Antibody design against an OsmC family peroxiredoxin

A single arginine stands among the acidic side chains of a surface helix in our target, an OsmC family peroxiredoxin from Demequina. That helix, a neighbouring strand and their adjoining loops form the site for an antibody Fv.

Target sequence: MITSKATTRWQGGLSDGKGLTSLGSGTAEVPVDWRQRSTGEGTSSTPEELLAAAHSACFAMALSNALEQNGTPPLEMRTDARVQFVPGEGITWSMLTVHAHVPGLDPIEFGRIAEDAKDNCPMSKALGAIDVSLESATLQQ

Starting design: VH: QVQLVQSGAEVKKPGASVKVSCKAFGYTSTDDLIHWVRQAPGQGLEWVGWIDMNSGMTNYAQKFQGRVTMTRDTSISTAYMELSRLRSDDTAVYYCARGHVVNLEREIWGQGTMVTVSS VL: DIQMTQSPSSVSASVGDRVTIACRASESISKFLNWYQQRPGKAPQLLIYAASKLRSGVPSRFSGSGSGTDFTLTINSLQPEDFATYYCQQYYTGNGTFGGGTKLEIK

Here is the predicted structure of the unmutated complex.
């Protein structure tokens, strides 16, 4: 059993306040604020951006494992996640993409393995209340 | 608006070859798979194969191995299917279809090309 | 190759009926199953992919279910435009195999 920890220090009210989110590992600290979250303007991060980072990382690990179990480990891969926030409504969807270098792998087979990895990723399972989709899965030639 | 336009109807004698084209309009895409599916008169759908527009990789149904060749010309967004050593039971409408590997929302079909093989 | 068996081969029904069409794969295909509708003289149209995902623009009276080897297409409250032939197709392997089709006729 593994527990991961993060801490956010917040000062002020919602609209004019600021936060700093620190990963328990000490590997990153990111500023957060409502203006960025609600309007997309500024240089700070958001809860949705942190969720997208977690989802893309989880998906990459799940897909790497699935490709390894298939006998076709990846040479490299890039995963992206986009998470939508609608003020007043909440987090509505997370959309994944992947581009990978897996020599000799058939694109239909890659697509199948990637779709299964999206469904089996622990982060995708945790996000069961929103729409989780895989928009694109492509192989480098 | 995205569409696939196929070449016109063909009448062939047994033993000949036919080459059907499938041109994409309204977009340029090398990320698509182009599937070929045929339907003999009064019969069901039969998958012939696909070509990956990006890599040129092909996969053919075993029934057509050795008789079918799929190619593409990405500069004009066109896929081709050539079927050789034609026989009367190759008479069918041949469809091309564009499909993304995982996002099938955008799948589209060509209008079909009638190929008639008769002596 | 994976074999896809559809049943029934034809069905007669009336407008407003609920119709269920079955598709069985010879081995597990997980959820990688498409359903197509084909009207006479027209190219097939994709209704459902990934066994249960309804394509945008397809009426909500259509639904798909199943995983593994057994799949169903259900049409609730049948409409006049639904009389057509329906095909399942697996896409678990690269060989895109179709079922034999189910012709839905007006009673």
């Amino acid at each position: 059993m593994i527990t991961s920890k993060a801490t956010t220090r917040w000062q002020g009210g919602l609209s004019d306040g600021k936060g700093l989110t620190s990963l328990g590992s000490g590997t990153a600290e990111v500023p957060v604020d409502w203006r960025q979250r609600s309007t997309g303007e500024g240089t700070s991060s958001t809860p949705e951006e942190l969720l997208a980072a977690a989802h893309s990382a989880c998906f990459a690990m799940a897909l790497s494992n699935a490709l390894e179990q298939n006998g076709t480990p990846p040479l490299e891969m890039r995963t992206d996640a986009r998470v939508q926030f609608v003020p007043g409504e909440g987090i509505t969807w997370s959309m994944l993409t992947v581009h990978a270098h897996v020599p000799g792998l058939d694109p239909i087979e890659f697509g199948r393995i990637a779709e299964d990895a999206k469904d089996n990723c622990p982060m995708s399972k945790a996000l069961g209340a929103i729409d989780v989709s895989l928009e694109s899965a492509t192989l480098q030639q | 608006q995205v569409q696939l336009v196929q070449s016109g109807a063909e009448v062939k004698k047994p033993g000949a070859s036919v080459k059907v084209s499938c041109k994409a309009f309204g977009y340029t895409s090398t990320d698509d798979l182009i599937h070929w599916v045929r339907q003999a008169p009064g019969q069901g759908l039969e998958w012939v194969g696909w070509i990956d527009m990006n890599s040129g990789m092909t996969n053919y149904a075993q029934k057509f191995q050795g008789r079918v060749t799929m190619t593409r010309d990405t500069s004009i967004s066109t896929a081709y299917m050539e079927l050789s050593r034609l026989r009367s039971d190759d008479t069918a409408v041949y469809y091309c279809a564009r499909g993304h590997v995982v996002n099938l929302e955008r799948e589209i079909w060509g209008q079909g090309t009638m190929v008639t093989v008769s002596s | 190759d994976i074999q896809m068996t559809q049943s029934p081969s034809s069905v007669s029904a009336s407008v407003g009926d609920r119709v269920t069409i079955a598709c069985r794969a010879s081995e597990s295909i997980s959820k990688f199953l498409n359903w197509y509708q084909q009207r006479p003289g027209k190219a097939p149209q994709l209704l459902i992919y990934a066994a249960s995902k309804l394509r945008s623009g397809v009426p909500s009276r259509f639904s798909g279910s199943g995983s593994g080897t057994d799949f169903t297409l259900t049409i609730n409250s049948l409409q006049p435009e639904d009389f057509a032939t329906y095909y399942c197709q697996q896409y678990y392997t690269g060989n895109g195999t179709f079922g034999g089709g189910t012709k839905l006729e007006i009673k």

Every structure here, and every gain, loss or lack of change, is estimated by computation rather than measured. Numbering runs sequentially along each chain. Antibody residues are labelled heavy or light, and the rest belong to the target.

At the start, heavy Leu33 and Trp50 cover Pro107 and Ile108 at the beginning of the helix, while heavy Val102 lies between Gly111 and the strand. Light Phe32 and Tyr92 meet the arginine, Arg112, and light Lys31 forms salt bridges with Glu115 and Asp119. Each round mutates the best design so far, the incumbent.

Round 1, heavy D31N + light F32Y, gives a predicted gain and becomes the incumbent. In CDR-L1, light Tyr32 keeps the phenylalanine's contacts with Arg112, Glu115 and Asp116, and adds hydrogen bonds to Asp116 and the Arg112 backbone. A ring bearing a hydroxyl suits such a polar stretch of helix. In CDR-H1, heavy Asn31 rests against Thr138, where the aspartate had no lasting contact. Either mutation may be responsible.

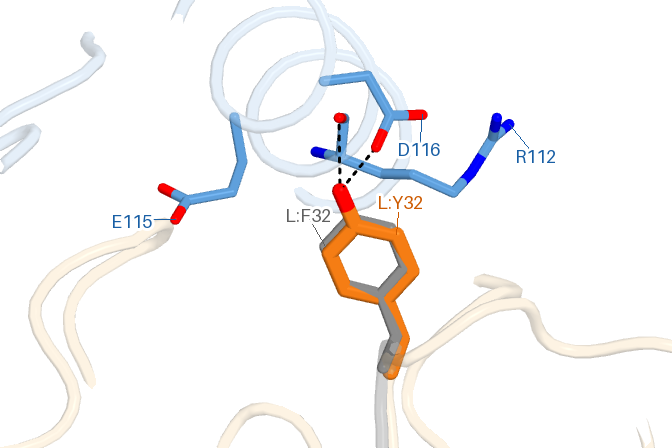
Light F32Y beside Arg112, Glu115 and Asp116, with the old side chain gray, the new one orange and target residues blue. In every panel, a dashed line is a polar contact in that particular model; a bond that most other predictions lack is treated as absent in the text.

Round 2, light T93K, is expected to be a much weaker binder. The CDR-L3 threonine only grazes Ile108, and with lysine there the antibody cannot be placed reliably on the target. The contacts therefore leave the loss unexplained, but a peripheral position is evidently not always free to vary.

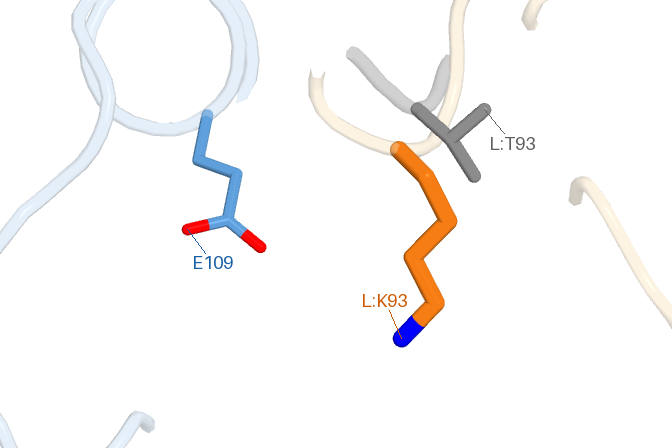
Light T93K with target Glu109.

Round 3, light G94S, is expected to be a stronger binder and is carried forward. Glycine at this CDR-L3 position hardly reaches Ile108, whereas serine sits against it and hydrogen-bonds to Asp106. A small polar side chain seems well matched to a spot where an acid adjoins a hydrophobic residue. Replacing glycine may also steady the loop.

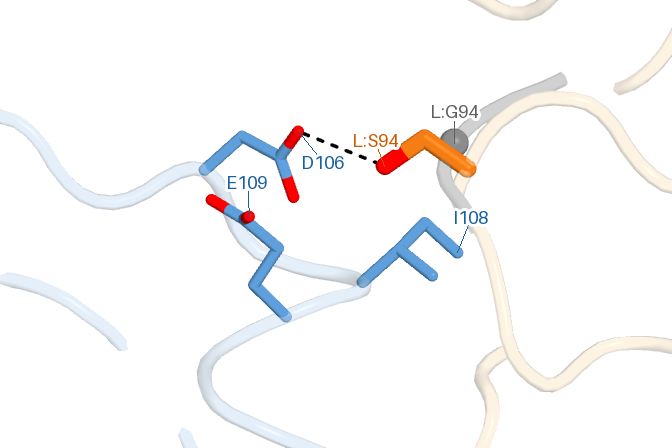
Light G94S with target Asp106, Ile108 and Glu109.

In round 4, heavy D52E + heavy V102Y brings a predicted loss. Heavy Glu52 in CDR-H2 makes fuller contact with Pro107. Heavy Tyr102 in CDR-H3 keeps the valine's partners, Gly111, Leu134, Ser136 and Ala137, and adds Glu135 and a hydrogen bond to the Ala137 backbone. However, light Lys31 and Tyr32 both lose their hold on Glu115. Extra bulk on the heavy side may shift the light chain along the helix.

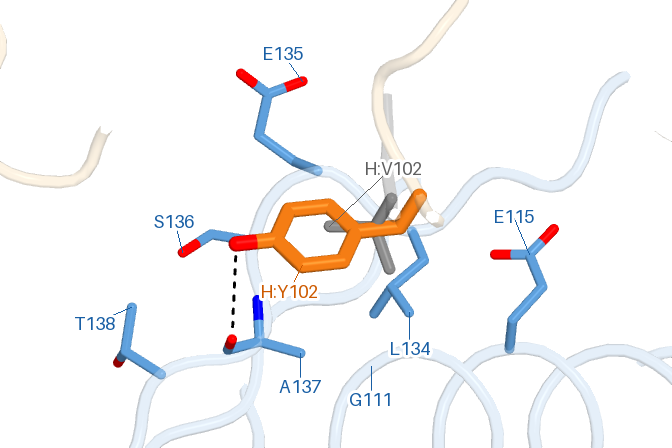
Heavy V102Y with target Gly111, Glu115 and Leu134 through Thr138.

Round 5, heavy M57E + heavy E107Q, is expected to be a weaker binder. Heavy Met57 in CDR-H2 lies against Asp106, so glutamate there brings two negative charges together. Heavy position 107 has no consistent contact in either form, making repulsion the likelier explanation.

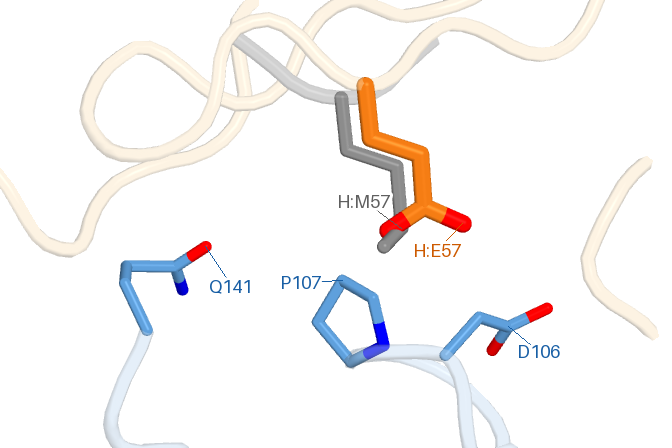
Heavy M57E with target Asp106, Pro107 and Gln141.

Round 6 tries heavy V101Y + light K31W, and the result is a predicted loss. Heavy Tyr101 exchanges the valine's contact with Gly111 for Pro107, Ala137, Thr138 and Leu139. Light Trp31 leans on Glu115 but cannot reproduce the lysine's salt bridges. The added aromatic surface may be poor compensation for lost charge pairing.

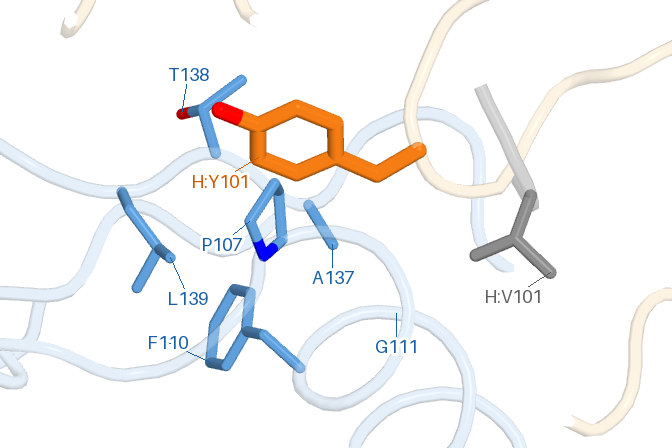
Heavy V101Y, with the old binder laid onto the new pose, near target Pro107, Gly111 and Ala137 through Leu139.

Round 7, heavy N31L + heavy V102S, yields a predicted loss. Heavy Leu31 lets go of Thr138. Heavy Ser102 hydrogen-bonds to the Ala137 backbone but no longer touches Gly111 or Ser136. Serine is probably too small to span helix and strand as valine does, though either mutation could carry the cost.

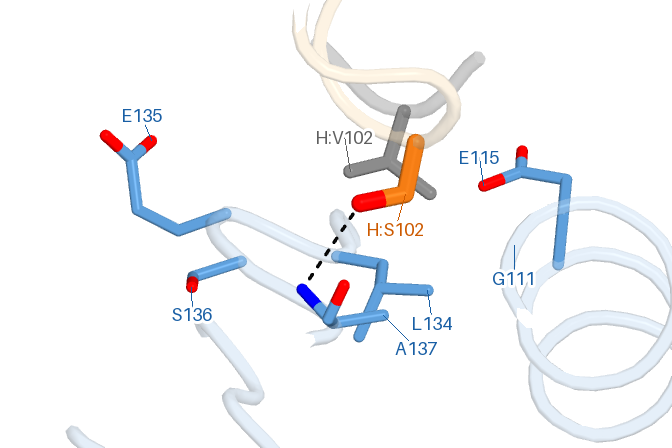
Heavy V102S with target Gly111 and Leu134 through Ala137.

With light Y92R + light S94G, round 8 suffers a large predicted loss. In the incumbent, light Tyr92 lies against Arg112 and hydrogen-bonds to it through its own backbone, while light Ser94 engages Asp106 and Ile108. The mutant has no trustworthy modelled arrangement. Placing an arginine beside Arg112 while removing the serine side chain plausibly undermines both CDR-L3 footholds.

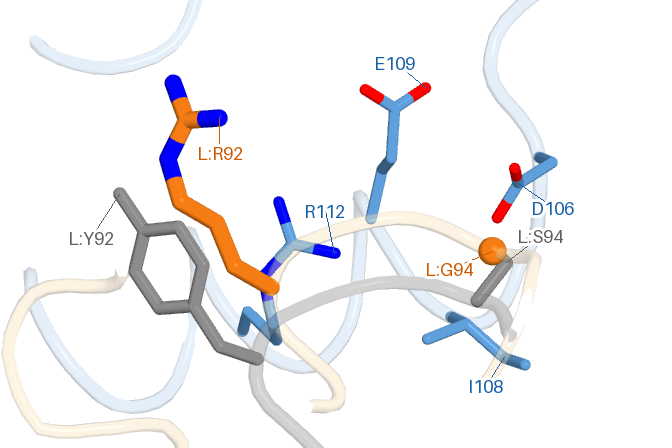
Light Y92R + light S94G with target Asp106, Ile108, Glu109 and Arg112.

Round 9, heavy N31T + light S94K, leaves predicted binding about the same, and the incumbent stays. Heavy Thr31 preserves the Thr138 contact. Light Lys94 gives up the serine's hydrogen bond but touches both Asp106 and Ile108, while heavy Trp50 loses Asp106. That particular hydrogen bond therefore appears dispensable when another side chain occupies the space.

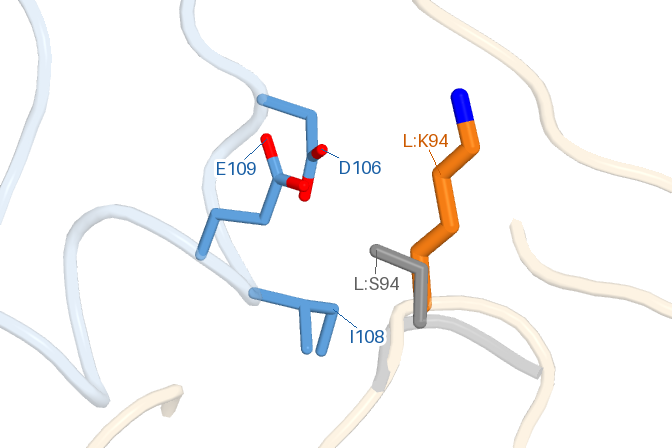
Light S94K with target Asp106, Ile108 and Glu109.

Round 10, light Y32F + light S94G, is expected to be a far weaker binder. These reversions remove the tyrosine's hydrogen bonds to Arg112 and Asp116 and the serine's to Asp106. Light Phe32 no longer touches Asp116, light Gly94 only brushes Ile108, and heavy Met57 parts from Asp106. This supports our reading of rounds 1 and 3, without apportioning the loss.

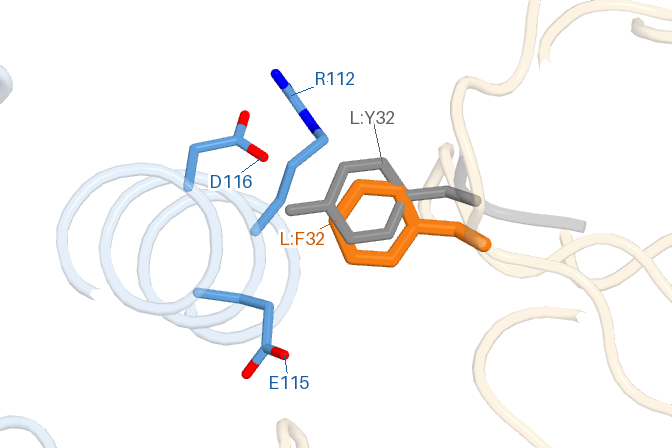
Light Y32F with target Arg112, Glu115 and Asp116.

In round 11, heavy M57Q + heavy H100N is predicted to be neutral and is not kept. Heavy Gln57 meets Asp106 as methionine does, and heavy position 100 only skims the target with either residue. Elsewhere, heavy Val101 gains Arg112, heavy Val102 trades Ala137 for Glu135, and light Lys31 and Tyr32 lose interactions with Glu115. These shifts may cancel, which cautions against blaming round 4 on Glu115 alone.

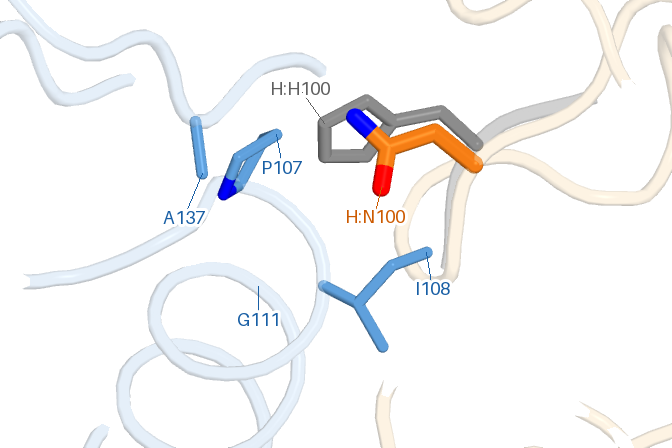
Heavy H100N with target Pro107, Ile108, Gly111 and Ala137.

Round 12, heavy M57R + light K31N, produces a predicted loss. Heavy Arg57 retains the Asp106 contact and adds a hydrogen bond to the Leu105 backbone, which looks favourable. Light Asn31, shorter than lysine and uncharged, loses both Glu115 and Asp119. The missing salt bridges are the more probable cause.

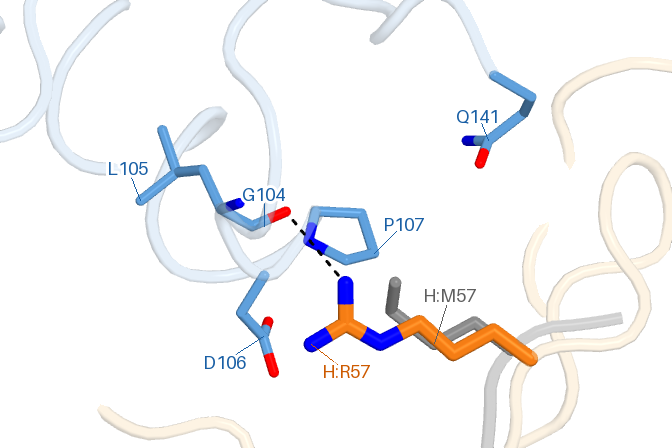
Heavy M57R with target Leu105, Asp106, Pro107 and Gln141.

Round 13, heavy V102I + heavy R106A, is expected to be a weaker binder. Although larger than valine, heavy Ile102 drops the Ala137 contact, and heavy Ala106 removes a CDR-H3 salt bridge to Glu135. Light Lys31 settles against Glu115, but heavy Val101 leaves Gly111 and light Ser94 leaves Ile108. Poorer fit and the lost charge pair could both contribute.

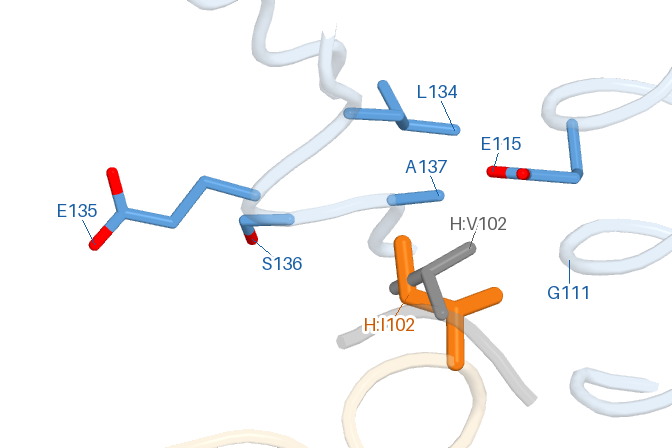
Heavy V102I with target Gly111 and Leu134 through Ala137.

Round 14, heavy M53L + light G96L, delivers a large predicted gain and becomes the incumbent. Direct contacts explain little: heavy position 53 in CDR-H2 has no stable target contact before or after, and light Leu96 in CDR-L3 just brushes Ile108, where glycine had no steady partner. Nearby, heavy Asn54 and Asn103 gain hydrogen bonds to the backbones of Leu139 and Glu135 respectively, and heavy His100 closes on Ala137, although heavy Val101 loses Gly111. One or both leucines may reshape the loops so that they meet the strand better.

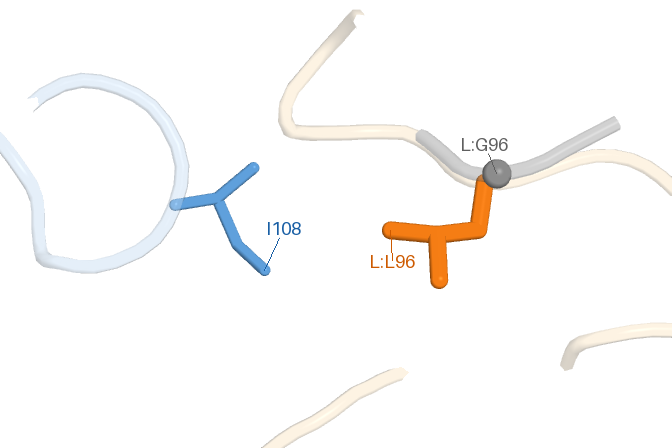
Light G96L with target Ile108.

Round 15, light Y92E, gives a predicted loss. Glutamate keeps the tyrosine's backbone hydrogen bond and contact with Arg112, and even adds a salt bridge to it. Meanwhile light Tyr32 loses a hydrogen bond to the Asp116 backbone. An exposed salt bridge often earns little once the cost of shedding water is paid, and the aromatic ring may better organise this corner of the interface.

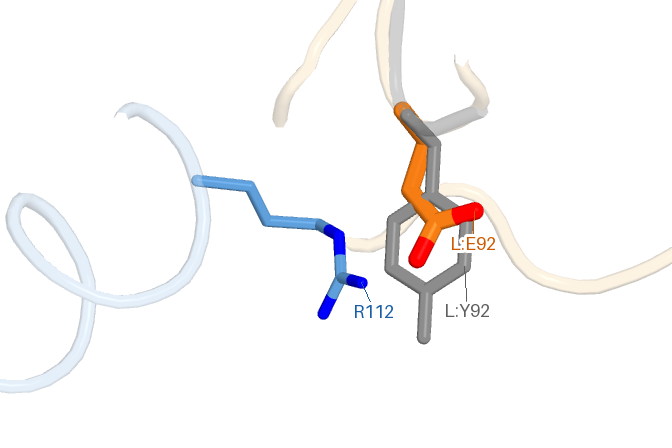
Light Y92E with target Arg112.

Round 16, heavy N31T + light K31E, is expected to be a weaker binder. Heavy Thr31 still touches Thr138, as in the neutral round 9, so suspicion falls on the charge reversal. Light Glu31 disengages from Glu115 and Asp119, which would tend to repel it. Heavy Val102 picks up Glu115, but heavy Ser55 loses Gln141 and light Tyr32 loses its bond to the Asp116 backbone.

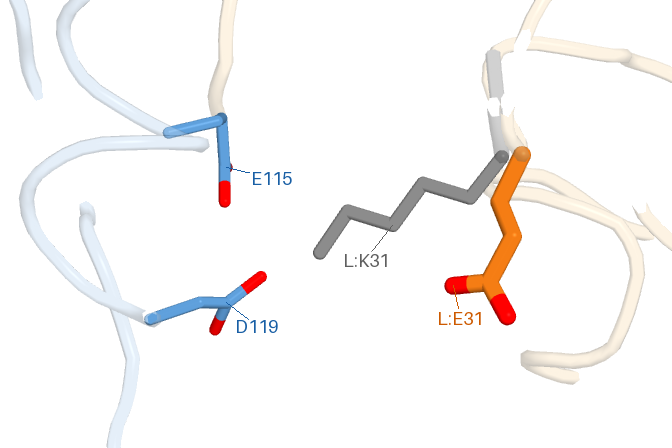
Light K31E with target Glu115 and Asp119.

Round 17, heavy N31D + heavy M57Q, makes no appreciable difference to predicted binding, so the incumbent stands. Heavy Asp31 keeps the Thr138 contact and adds a hydrogen bond to it, heavy Gln57 stays against Asp106, and heavy Val101 regains Gly111. Tolerance of the original aspartate hints that light Tyr32 mattered more in round 1, although the surrounding design has since changed.

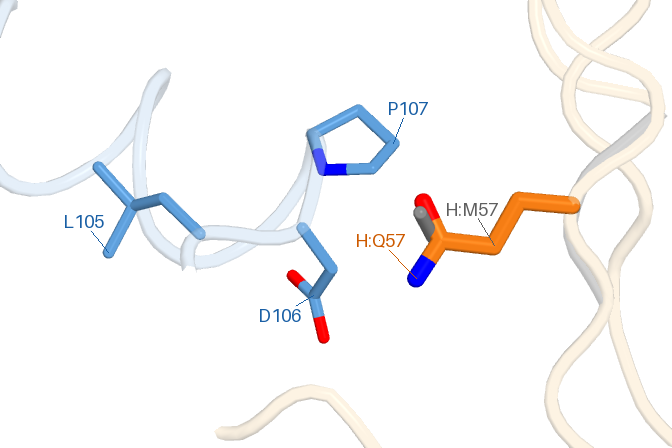
Heavy M57Q with target Leu105, Asp106 and Pro107.

The best design is that of round 14, carrying heavy D31N + M53L and light F32Y + G94S + G96L. Its interface is modelled with confidence, and it is expected to be a far stronger binder than the start.

Final design: VH: QVQLVQSGAEVKKPGASVKVSCKAFGYTSTNDLIHWVRQAPGQGLEWVGWIDLNSGMTNYAQKFQGRVTMTRDTSISTAYMELSRLRSDDTAVYYCARGHVVNLEREIWGQGTMVTVSS VL: DIQMTQSPSSVSASVGDRVTIACRASESISKYLNWYQQRPGKAPQLLIYAASKLRSGVPSRFSGSGSGTDFTLTINSLQPEDFATYYCQQYYTSNLTFGGGTKLEIK

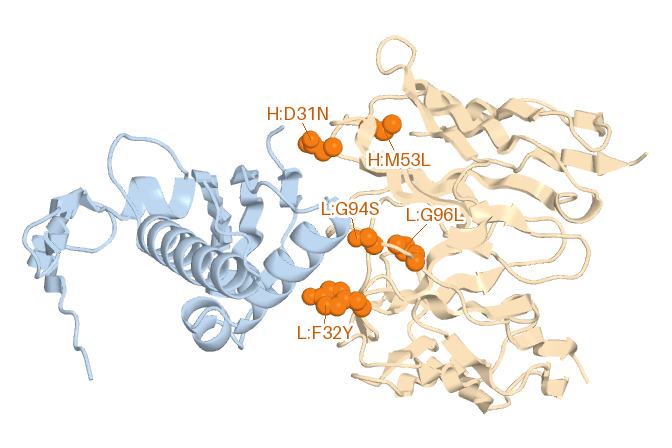
The whole final complex, with the target pale blue, the binder pale orange and side chains that differ from the start as orange spheres.

Along the helix, the predictions favour a lysine at light 31 facing Glu115 and Asp119, a tyrosine at light 32 bonding to Arg112 and Asp116, and another tyrosine at light 92 against Arg112. Around Asp106, Pro107 and Ile108, the best model retains hydrophobic cover from heavy Leu33 and Trp50, neither of which is varied. Here the predictions prefer serine or lysine to glycine at light 94, and accept uncharged methionine or glutamine at heavy 57. Toward the strand, they favour a compact valine at heavy 102, asparagines at heavy 54 and 103 that reach the target backbone, and the leucines at heavy 53 and light 96 taken together. Heavy 31 accepts several small polar residues.

The predictions argue against lysine at light 93 and a charged replacement for light Tyr92. With less certainty, since these mutations come in pairs, they also discourage an acid at heavy 57, removing the positive charge at light 31, and resizing heavy Val102, even when the replacement offers a new hydrogen bond.